Designing a minibinder against a restriction endonuclease subunit S

The target is restriction endonuclease subunit S from Gammaproteobacteria, possibly a single domain of it: MKVNLTKIASVQMGHSFRSKLEPDANGNISVIQMKDLTEDNRVNAQELVQIAMQDLKDHHRVKHNDLAFRSRGQTNTAALIDQELSDAVIAAPLLRIRVESDSVMPAYLCWFINQPTSQAALQSKATGTSVRMIGKPALEDLEIVVPSLDVQKKIVAIYQLSINEQKLMNALAKKKEVLTDAILMNLAMNTQ

The starting binder has 64 residues: MKEEDIKEIKEEIKELKEELERSHEAIIEVLKEFLKNDGLNKEIVDKLIKIYKKKFKLIKRIVR

Here is the predicted structure of the unmutated complex.
């Protein structure tokens, strides 16, 4: 089944701060910015800026399994917020995507948006000559393939295993390099 | 680098290899479940299984 994104999810502009963020260690609101999105399309919650903010409306608050979408720049990917964050907000220029349908897994939607076919469709609707921008309407018009939840779960499982495989291969390559360097240095010293 | 450090690195390599093998086995098992569900193109799933089995053999060569 194919549906437009708006049939299954809502898109909201990230919160616009009128002035530069003023970090406050005793602040009540965590702010998710573009720099907090990771290469494996997650959010690094460990270093979120805290601010003092009194008028944050409830509908601006992030929920578990919301997506943060990079609307501006060279990469226009979605990241999954897979943590429980009690008082957090997504900052502009990020867009928040919130799944509203029981027929779609948030992790599946995140994976789908990041696929080359979805990225090509979004790129065809990008604006701006010097800084690429993908607006809310372009994202809302994105056509989503929605298979059964069982198929979605299996796709997400394979995707997660593939990401872990890549991390393991990278770690292994680094350890083998360290080992090779150590063995060769010992041989150069000619005591072995 | 000390002999103890080299031994530790070798053990870490062994552990990473074992975890990678388990990860590949898990991926293959999920792909086999796709074949059982008959909702997907069997030719495509069979190609994916071959790719992951080939990756598994290559990883064994790398960590030898």
């Amino acid at each position: 089944m194919k549906v437009n994104l708006t049939k299954i999810a809502s898109v909201q502009m990230g919160h616009s701060f009128r002035s530069k963020l003023e970090p406050d260690a005793n602040g009540n609101i965590s702010v998710i910015q573009m720099k907090d999105l990771t290469e494996d399309n997650r959010v690094n919650a460990q270093e979120l800026v805290q601010i003092a903010m009194q008028d944050l409306k409830d509908h601006h608050r992030v929920k578990h399994n919301d997506l943060a979408f990079r609307s501006r720049g060279q990469t226009n990917t979605a990241a999954l917020i897979d943590q429980e964050l009690s008082d957090a907000v997504i900052a502009a220029p990020l867009l928040r995507i919130r799944v509203e349908s029981d027929s779609v897994m948030p992790a599946y939607l995140c994976w789908f948006i990041n696929q080359p076919t979805s990225q090509a469709a979004l790129q065809s609707k990008a604006t701006g000559t010097s800084v690429r921008m993908i607006g809310k309407p372009a994202l809302e018009d994105l056509e989503i393939v929605v298979p059964s939840l069982d198929v979605q779960k299996k796709i997400v499982a394979i995707y997660q295993l593939s990401i872990n495989e890549q991390k393991l291969m990278n770690a292994l390559a680094k350890k083998k390099e360290v080992l090779t360097d150590a063995i060769l240095m010992n041989l150069a010293m000619n005591t072995q | 680098m000390k002999e103890e450090d080299i031994k530790e690195i070798k053990e870490e390599i062994k552990e990473l290899k074992e975890e990678l093998e388990r990860s590949h086995e898990a991926i293959i098992e999920v792909l086999k479940e796709f074949l059982k569900n008959d909702g997907l193109n069997k030719e495509i799933v069979d190609k994916l299984i071959k790719i992951y089995k080939k990756k598994f053999k290559l990883i064994k060569r790398i960590v030898r």

The site is a mostly helical stretch of the target from P147 to N186, so residues numbered 147 or above are the target's and those up to 64 are the binder's. The binder has two helices joined by a loop. Its first helix runs along target V151, I158, L161, L168, L172 and L179, while its second reaches E165, M169, L172 and K176. All structures and binding effects here are computed, not measured in a laboratory.

Each design is made from, and compared with, the parent sequence, meaning the best design so far.

Problem: What happens with I to Y at position 6, I to V at position 13 and L to F at position 16?

Solution: The design ranks far worse and is dropped. In the parent sequence, these first-helix residues cover target A182 (I6), L172, K175, K176 and L179 (I13), and A171 and L172 (L16). The edited binder cannot be placed reliably. Reshaping this greasy surface may spoil the fit, but no single edit can be blamed.

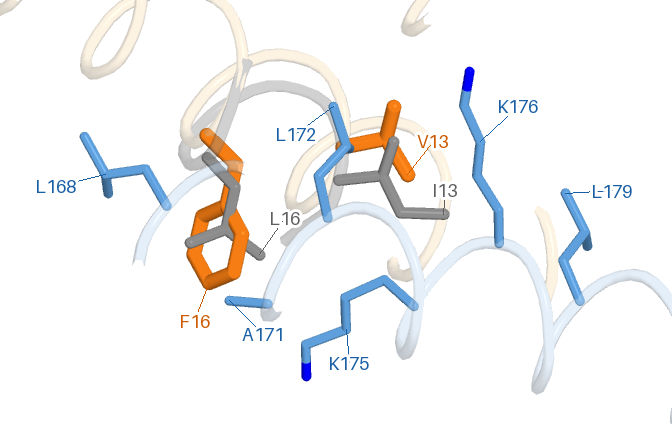
L to F at position 16 and I to V at position 13 near target A171, L172, K175 and L179, with old side chains gray, new ones orange and target residues blue. Here and below, any dashes link polar atoms that lie close in one sampled model; the discussion ignores those that don't recur across predictions.

Problem: How does S to L at position 23, midway along the first helix, fare?

Solution: It outperforms the parent sequence in silico and replaces it. The small, polar serine only grazes target L161, E165 and L168. Leucine settles against all of them and N164, probably filling an underused hydrophobic space. Elsewhere, E33 and D38 engage target K154, while V63 leaves L172.

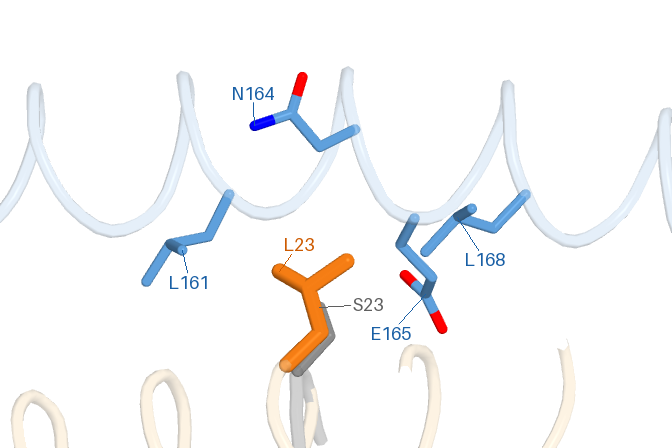
S to L at position 23 beside target L161, N164, E165 and L168.

Problem: What follows from E to Y at position 19, H to R at position 24 and K to R at position 55?

Solution: The combination ranks worse and is set aside. Y19 hardly reaches target L168, where E19 rested. R24 trades histidine's hydrogen bond to E165 for a salt bridge, and R55 keeps lysine's bridge to it. Farther along, A26 loses L161, and V30 and E33 lose K154. The edits' separate effects are unresolved here.

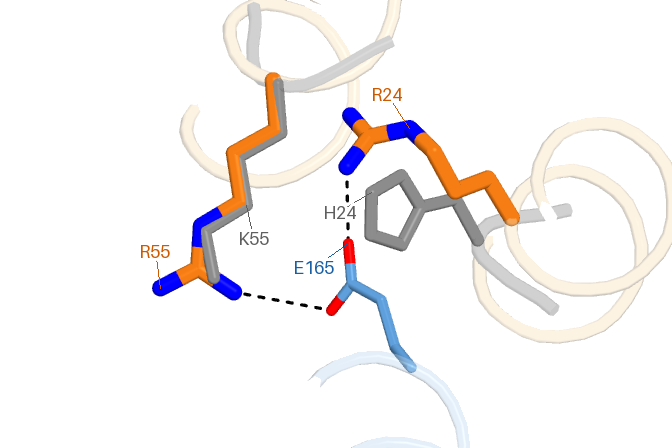
H to R at position 24 and K to R at position 55 around target E165.

Problem: What does E to R at position 19 do?

Solution: The rank is about the same, so E19 stays. Both side chains lie against target L168, suggesting that their flexible carbon stems matter more than their charge.

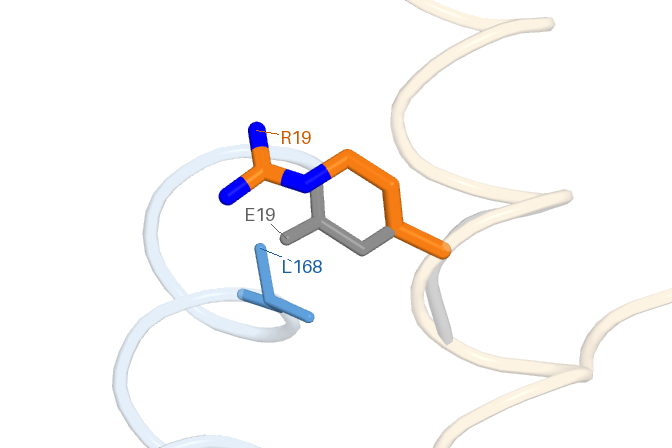
E to R at position 19 beside target L168.

Problem: And E to Y at position 19, by itself?

Solution: This is predicted to impair binding and is not kept. Tyrosine still contacts target L168, and K55 adds packing with E165, but A26, V30 and E33 lose the same contacts as in the earlier tyrosine design. A rigid ring may shift the helix where flexible glutamate and arginine do not.

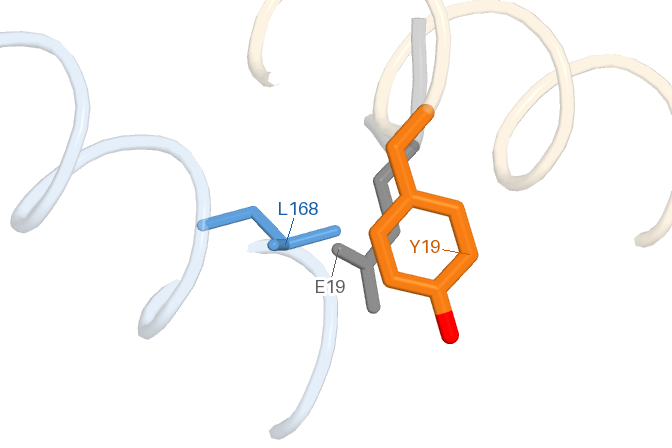
E to Y at position 19 beside target L168.

Problem: What comes of H to T at position 24, F to L at position 34 and D to G at position 38?

Solution: The design underperforms in silico, leaving the parent sequence in place. T24 keeps the hydrogen bond to target E165 but not the packing. L34 retains K154 and gives up V151 and I158. In the loop, G38 loses aspartate's contact with V151 and salt bridge to K154, though it also removes a like charge near D150. Any of these losses could contribute.

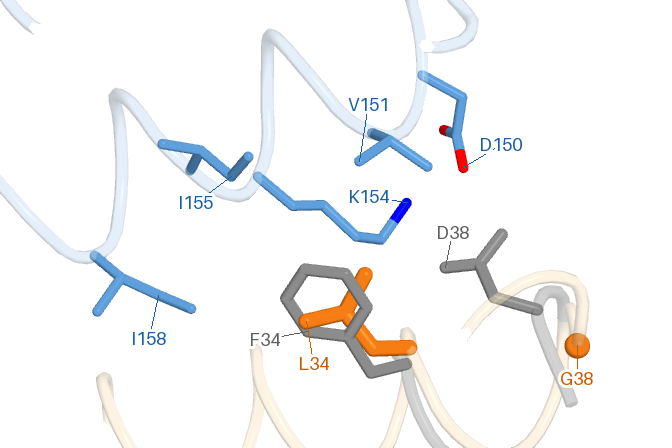
F to L at position 34 and D to G at position 38 near target D150, V151, K154 and I158.

Problem: How does E to D at position 33, late in the first helix, compare?

Solution: It ranks about level, and E33 remains. Aspartate keeps the contact with target K154 and adds a salt bridge. An exposed charge pair competes with water, which may explain the lack of gain.

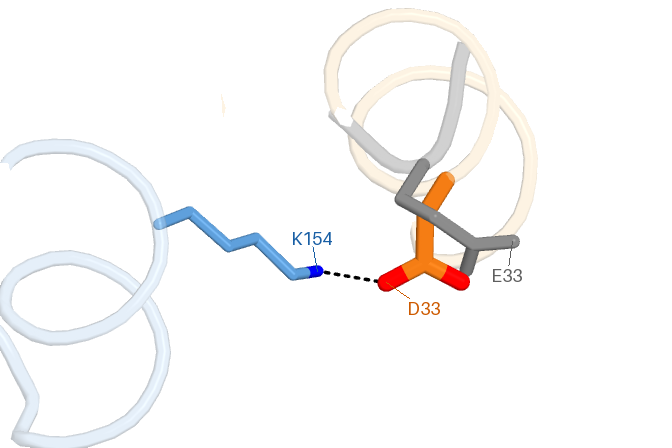
E to D at position 33 beside target K154.

Problem: What is the effect of K to R at position 10, early in the first helix?

Solution: It ranks far better and becomes the parent sequence. Arginine lies against target L179, as lysine does. Elsewhere, V30 gains A157, V63 regains L172 and forms a backbone hydrogen bond to K176, and F34 loses I158. The binder may sit better overall, but the local contact does not explain so large a gain.

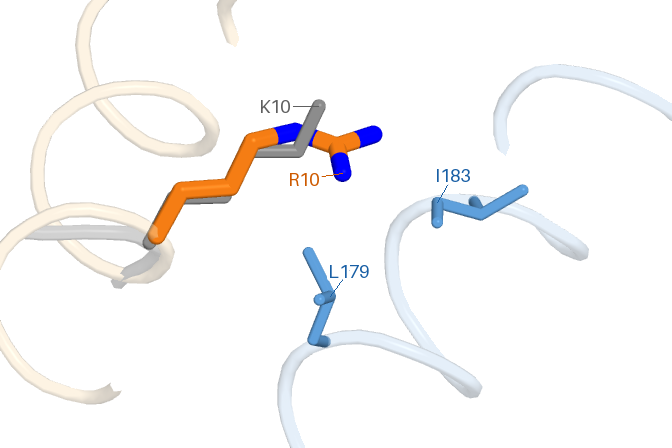
K to R at position 10 near target L179 and I183.

Problem: What about I to W at position 9, L to M at position 20 and E to Y at position 33?

Solution: The design underperforms by a wide margin in silico and is discarded. In the parent sequence, I9 meets target L179, L20 meets E165, L168 and M169, and E33 meets K154. No trustworthy bound arrangement emerges after the edits. Added bulk may disturb the first helix's fit, though the culprit is unknown.

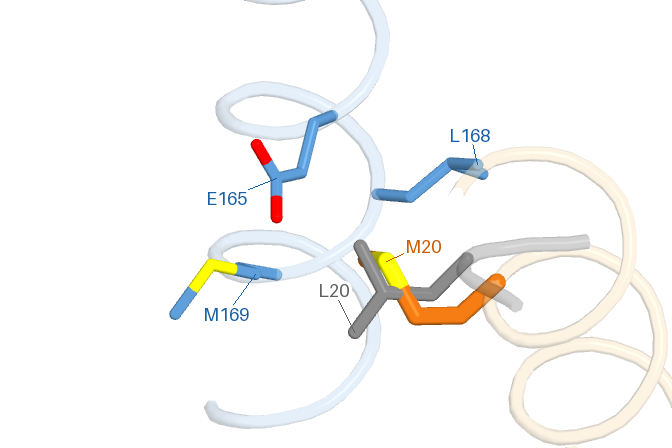
L to M at position 20 near target E165, L168 and M169.

Problem: How does N to E at position 37, in the connecting loop, turn out?

Solution: It ranks worse, so N37 stays. Neutral asparagine hydrogen bonds to target D150. Glutamate bridges to K154 but puts a negative charge beside D150, probably a poor trade. F34 gains I155 and I158, while I6, I59 and V63 lose packing.

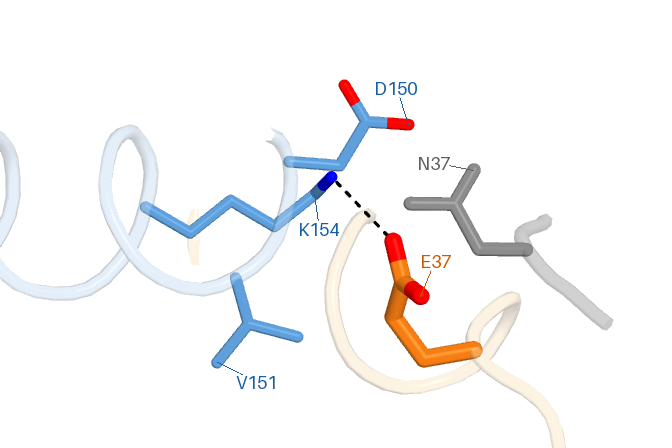
N to E at position 37 near target D150, V151 and K154.

Problem: What happens with L to V at position 16?

Solution: The edit is predicted to impair binding and is dropped. Leucine touches target A171, L172 and K175, whereas valine exchanges A171 for L168. R64 also loses its backbone hydrogen bond to K176. Valine is shorter and less suited to a helix, and either property could matter.

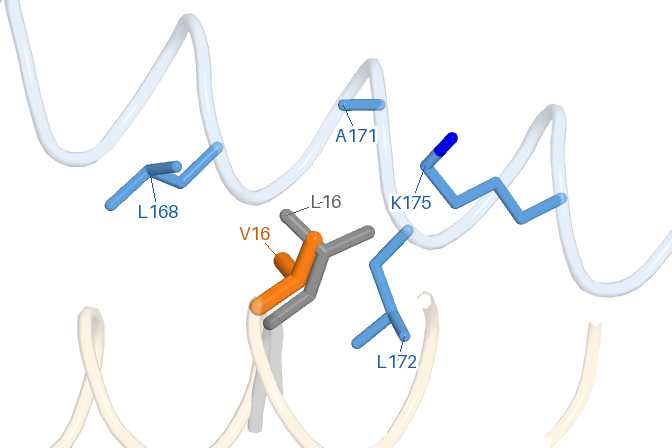
L to V at position 16 near target L168, A171, L172 and K175.

Problem: What does E to K at position 4, near the binder's N-terminus, do?

Solution: The rank hardly moves, and E4 stays. Neither residue makes lasting contact with the target in these models, so the charge reversal presumably has little to act on.

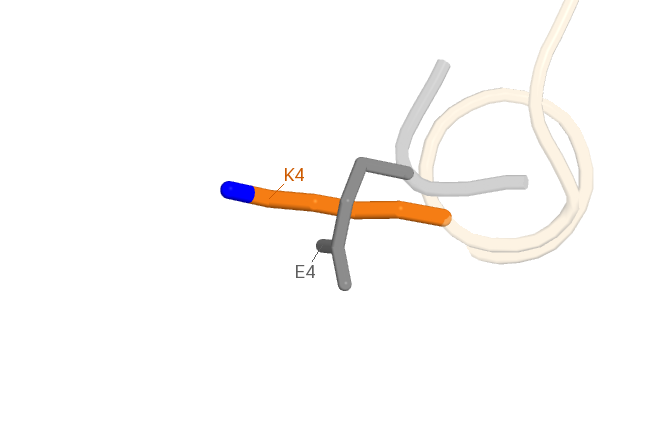
E to K at position 4, with no target residue near enough to draw.

Problem: How does E to Y at position 12 fare?

Solution: It performs about equally in silico and is not carried forward. Glutamate's salt bridge to target K175 gives way to tyrosine packing against that lysine. With its charged tip and greasy stem, lysine seems to accept either partner.

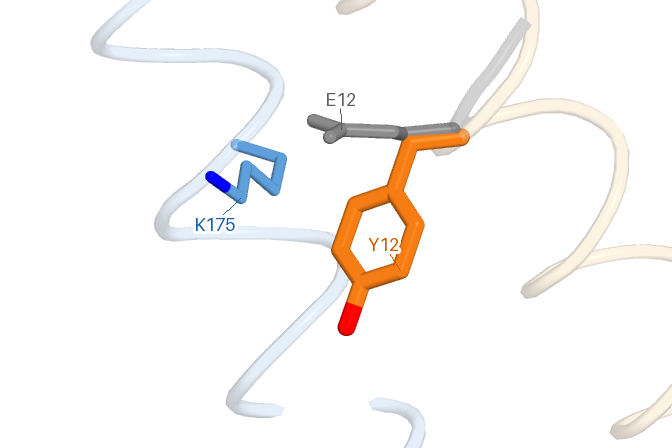
E to Y at position 12 beside target K175.

Problem: What follows from V to M at position 30?

Solution: Predicted binding is essentially unchanged, so V30 remains. Methionine keeps target A157 and I158 and swaps K154 for L161. F34 and L40 gain contacts while I6 and K17 lose some, and these shifts may cancel.

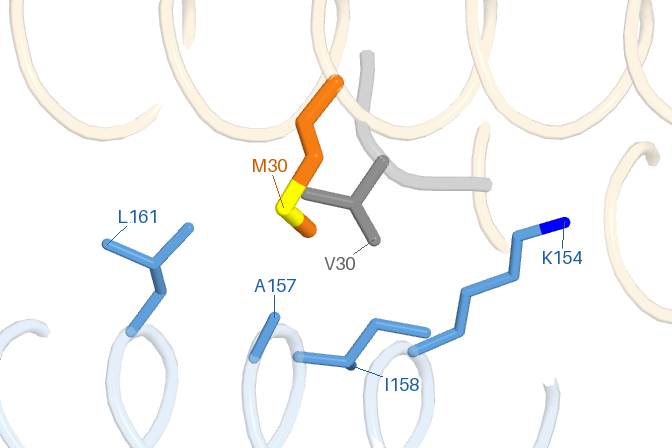
V to M at position 30 near target K154, A157, I158 and L161.

Problem: What comes of F to L at position 34, K to E at position 47 and I to A at position 59?

Solution: This design ranks worse and is left behind. L34 keeps target K154 and exchanges V151 for I158. Position 47 stays off the interface. A59 loses isoleucine's contact with M169, and V63 and R64 lose their hold around L172 and K176. A loosened second helix is a plausible cause, although the alanine is not tested alone.

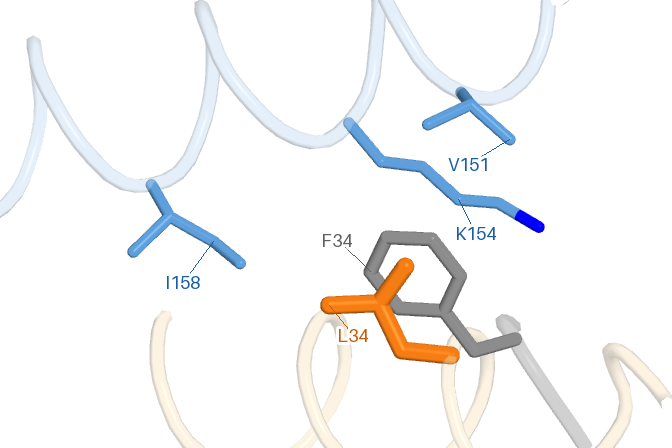
F to L at position 34 near target V151, K154 and I158.

Problem: What is the effect of H to E at position 24?

Solution: It underperforms in silico, and H24 stays. Histidine rests against target E165 and hydrogen bonds to it. Glutamate does neither and brings like charges together, which probably accounts for the drop.

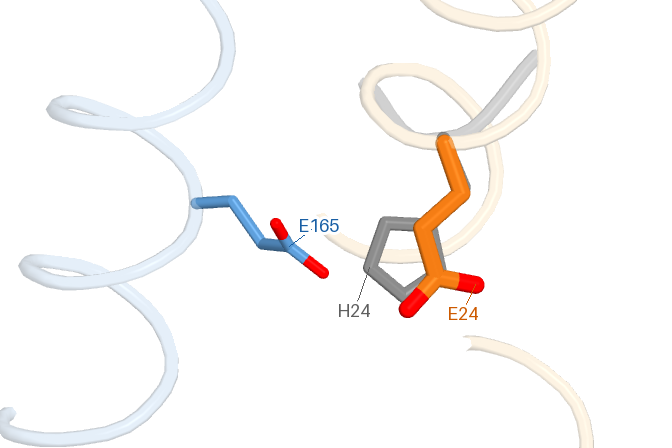
H to E at position 24 beside target E165.

Problem: How does R to W at position 64, the binder's C-terminus, compare?

Solution: It ranks worse and is not adopted. Tryptophan spreads over target K176, L179 and I183, but R64's backbone hydrogen bond to K176 disappears. The ring may pull the chain end out of place, so that extra hydrophobic contact brings no net benefit.

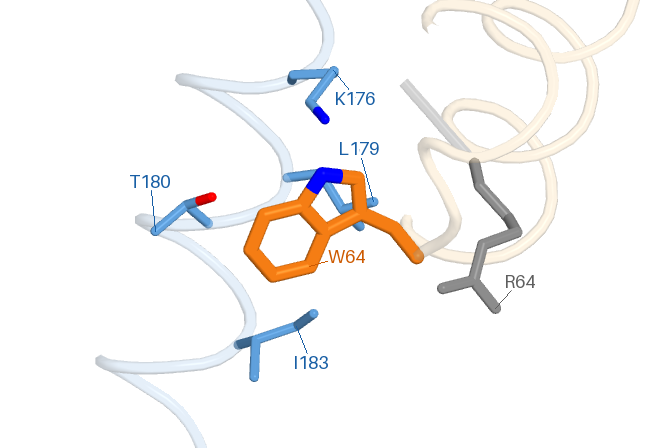
R to W at position 64 near target K176, L179 and I183, with the old binder laid onto the new pose.

Problem: What happens with I to P at position 6, F to L at position 34 and G to E at position 39?

Solution: The design is predicted to improve binding and becomes the parent sequence. I6 rests on target A182, while P6 only brushes L179, A182 and N186. L34 keeps K154 but loses V151, which L40 picks up. Where glycine had no lasting contact, E39 lies against S148 and hydrogen bonds to its side chain and backbone. E4 and I9 gain V178, and M1 leaves A182. The new loop anchor may help, but no edit is isolated, and L34 also appears in designs that rank worse.

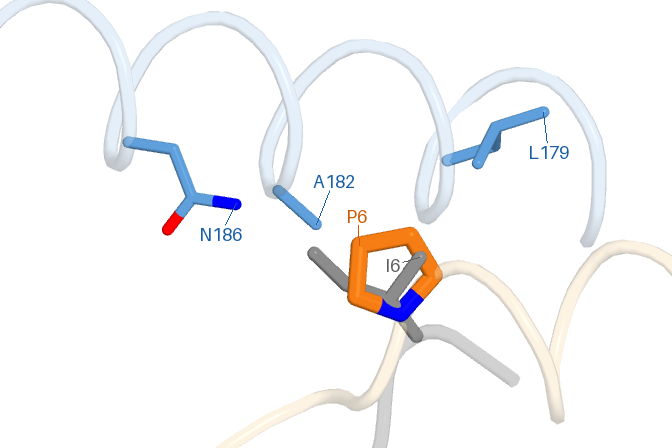
I to P at position 6 near target L179, A182 and N186.

This design is the best overall, ranking far better than the start with a confidently predicted interface. It carries P6, R10, L23, L34 and E39: MKEEDPKEIREEIKELKEELERLHEAIIEVLKELLKNDELNKEIVDKLIKIYKKKFKLIKRIVR

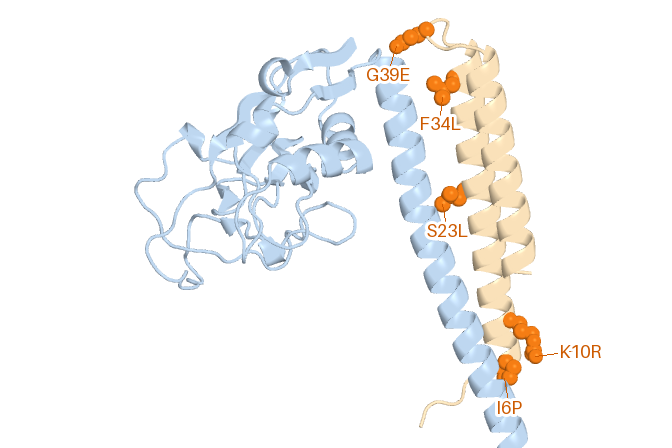
The final complex, with the target pale blue, the binder pale orange and side chains that differ from the start as orange spheres.

The predictions favor a continuous, largely aliphatic face along the target helix. I9 and I13 cover the region around target L179, L16 meets A171 and L172, L20 and L23 span L161 to M169, and I27, V30 and L31 cover A157 to L161. I59 and V63 support this face at M169 and L172. The clearest individual gains come from leucine at position 23 and arginine at position 10.

Around that face, the favored design offers H24 and K55 to target E165, neutral N37 to D150, E39 to S148 and its C-terminal backbone to K176. Positions 4, 12, 30 and 33 tolerate the alternatives tried singly, and position 19 accepts a flexible side chain of either charge. The predictions argue against acids facing E165 or D150, valine at position 16, tyrosine at 19 and tryptophan at 64, and suggest caution in changing several residues of the hydrophobic face at once.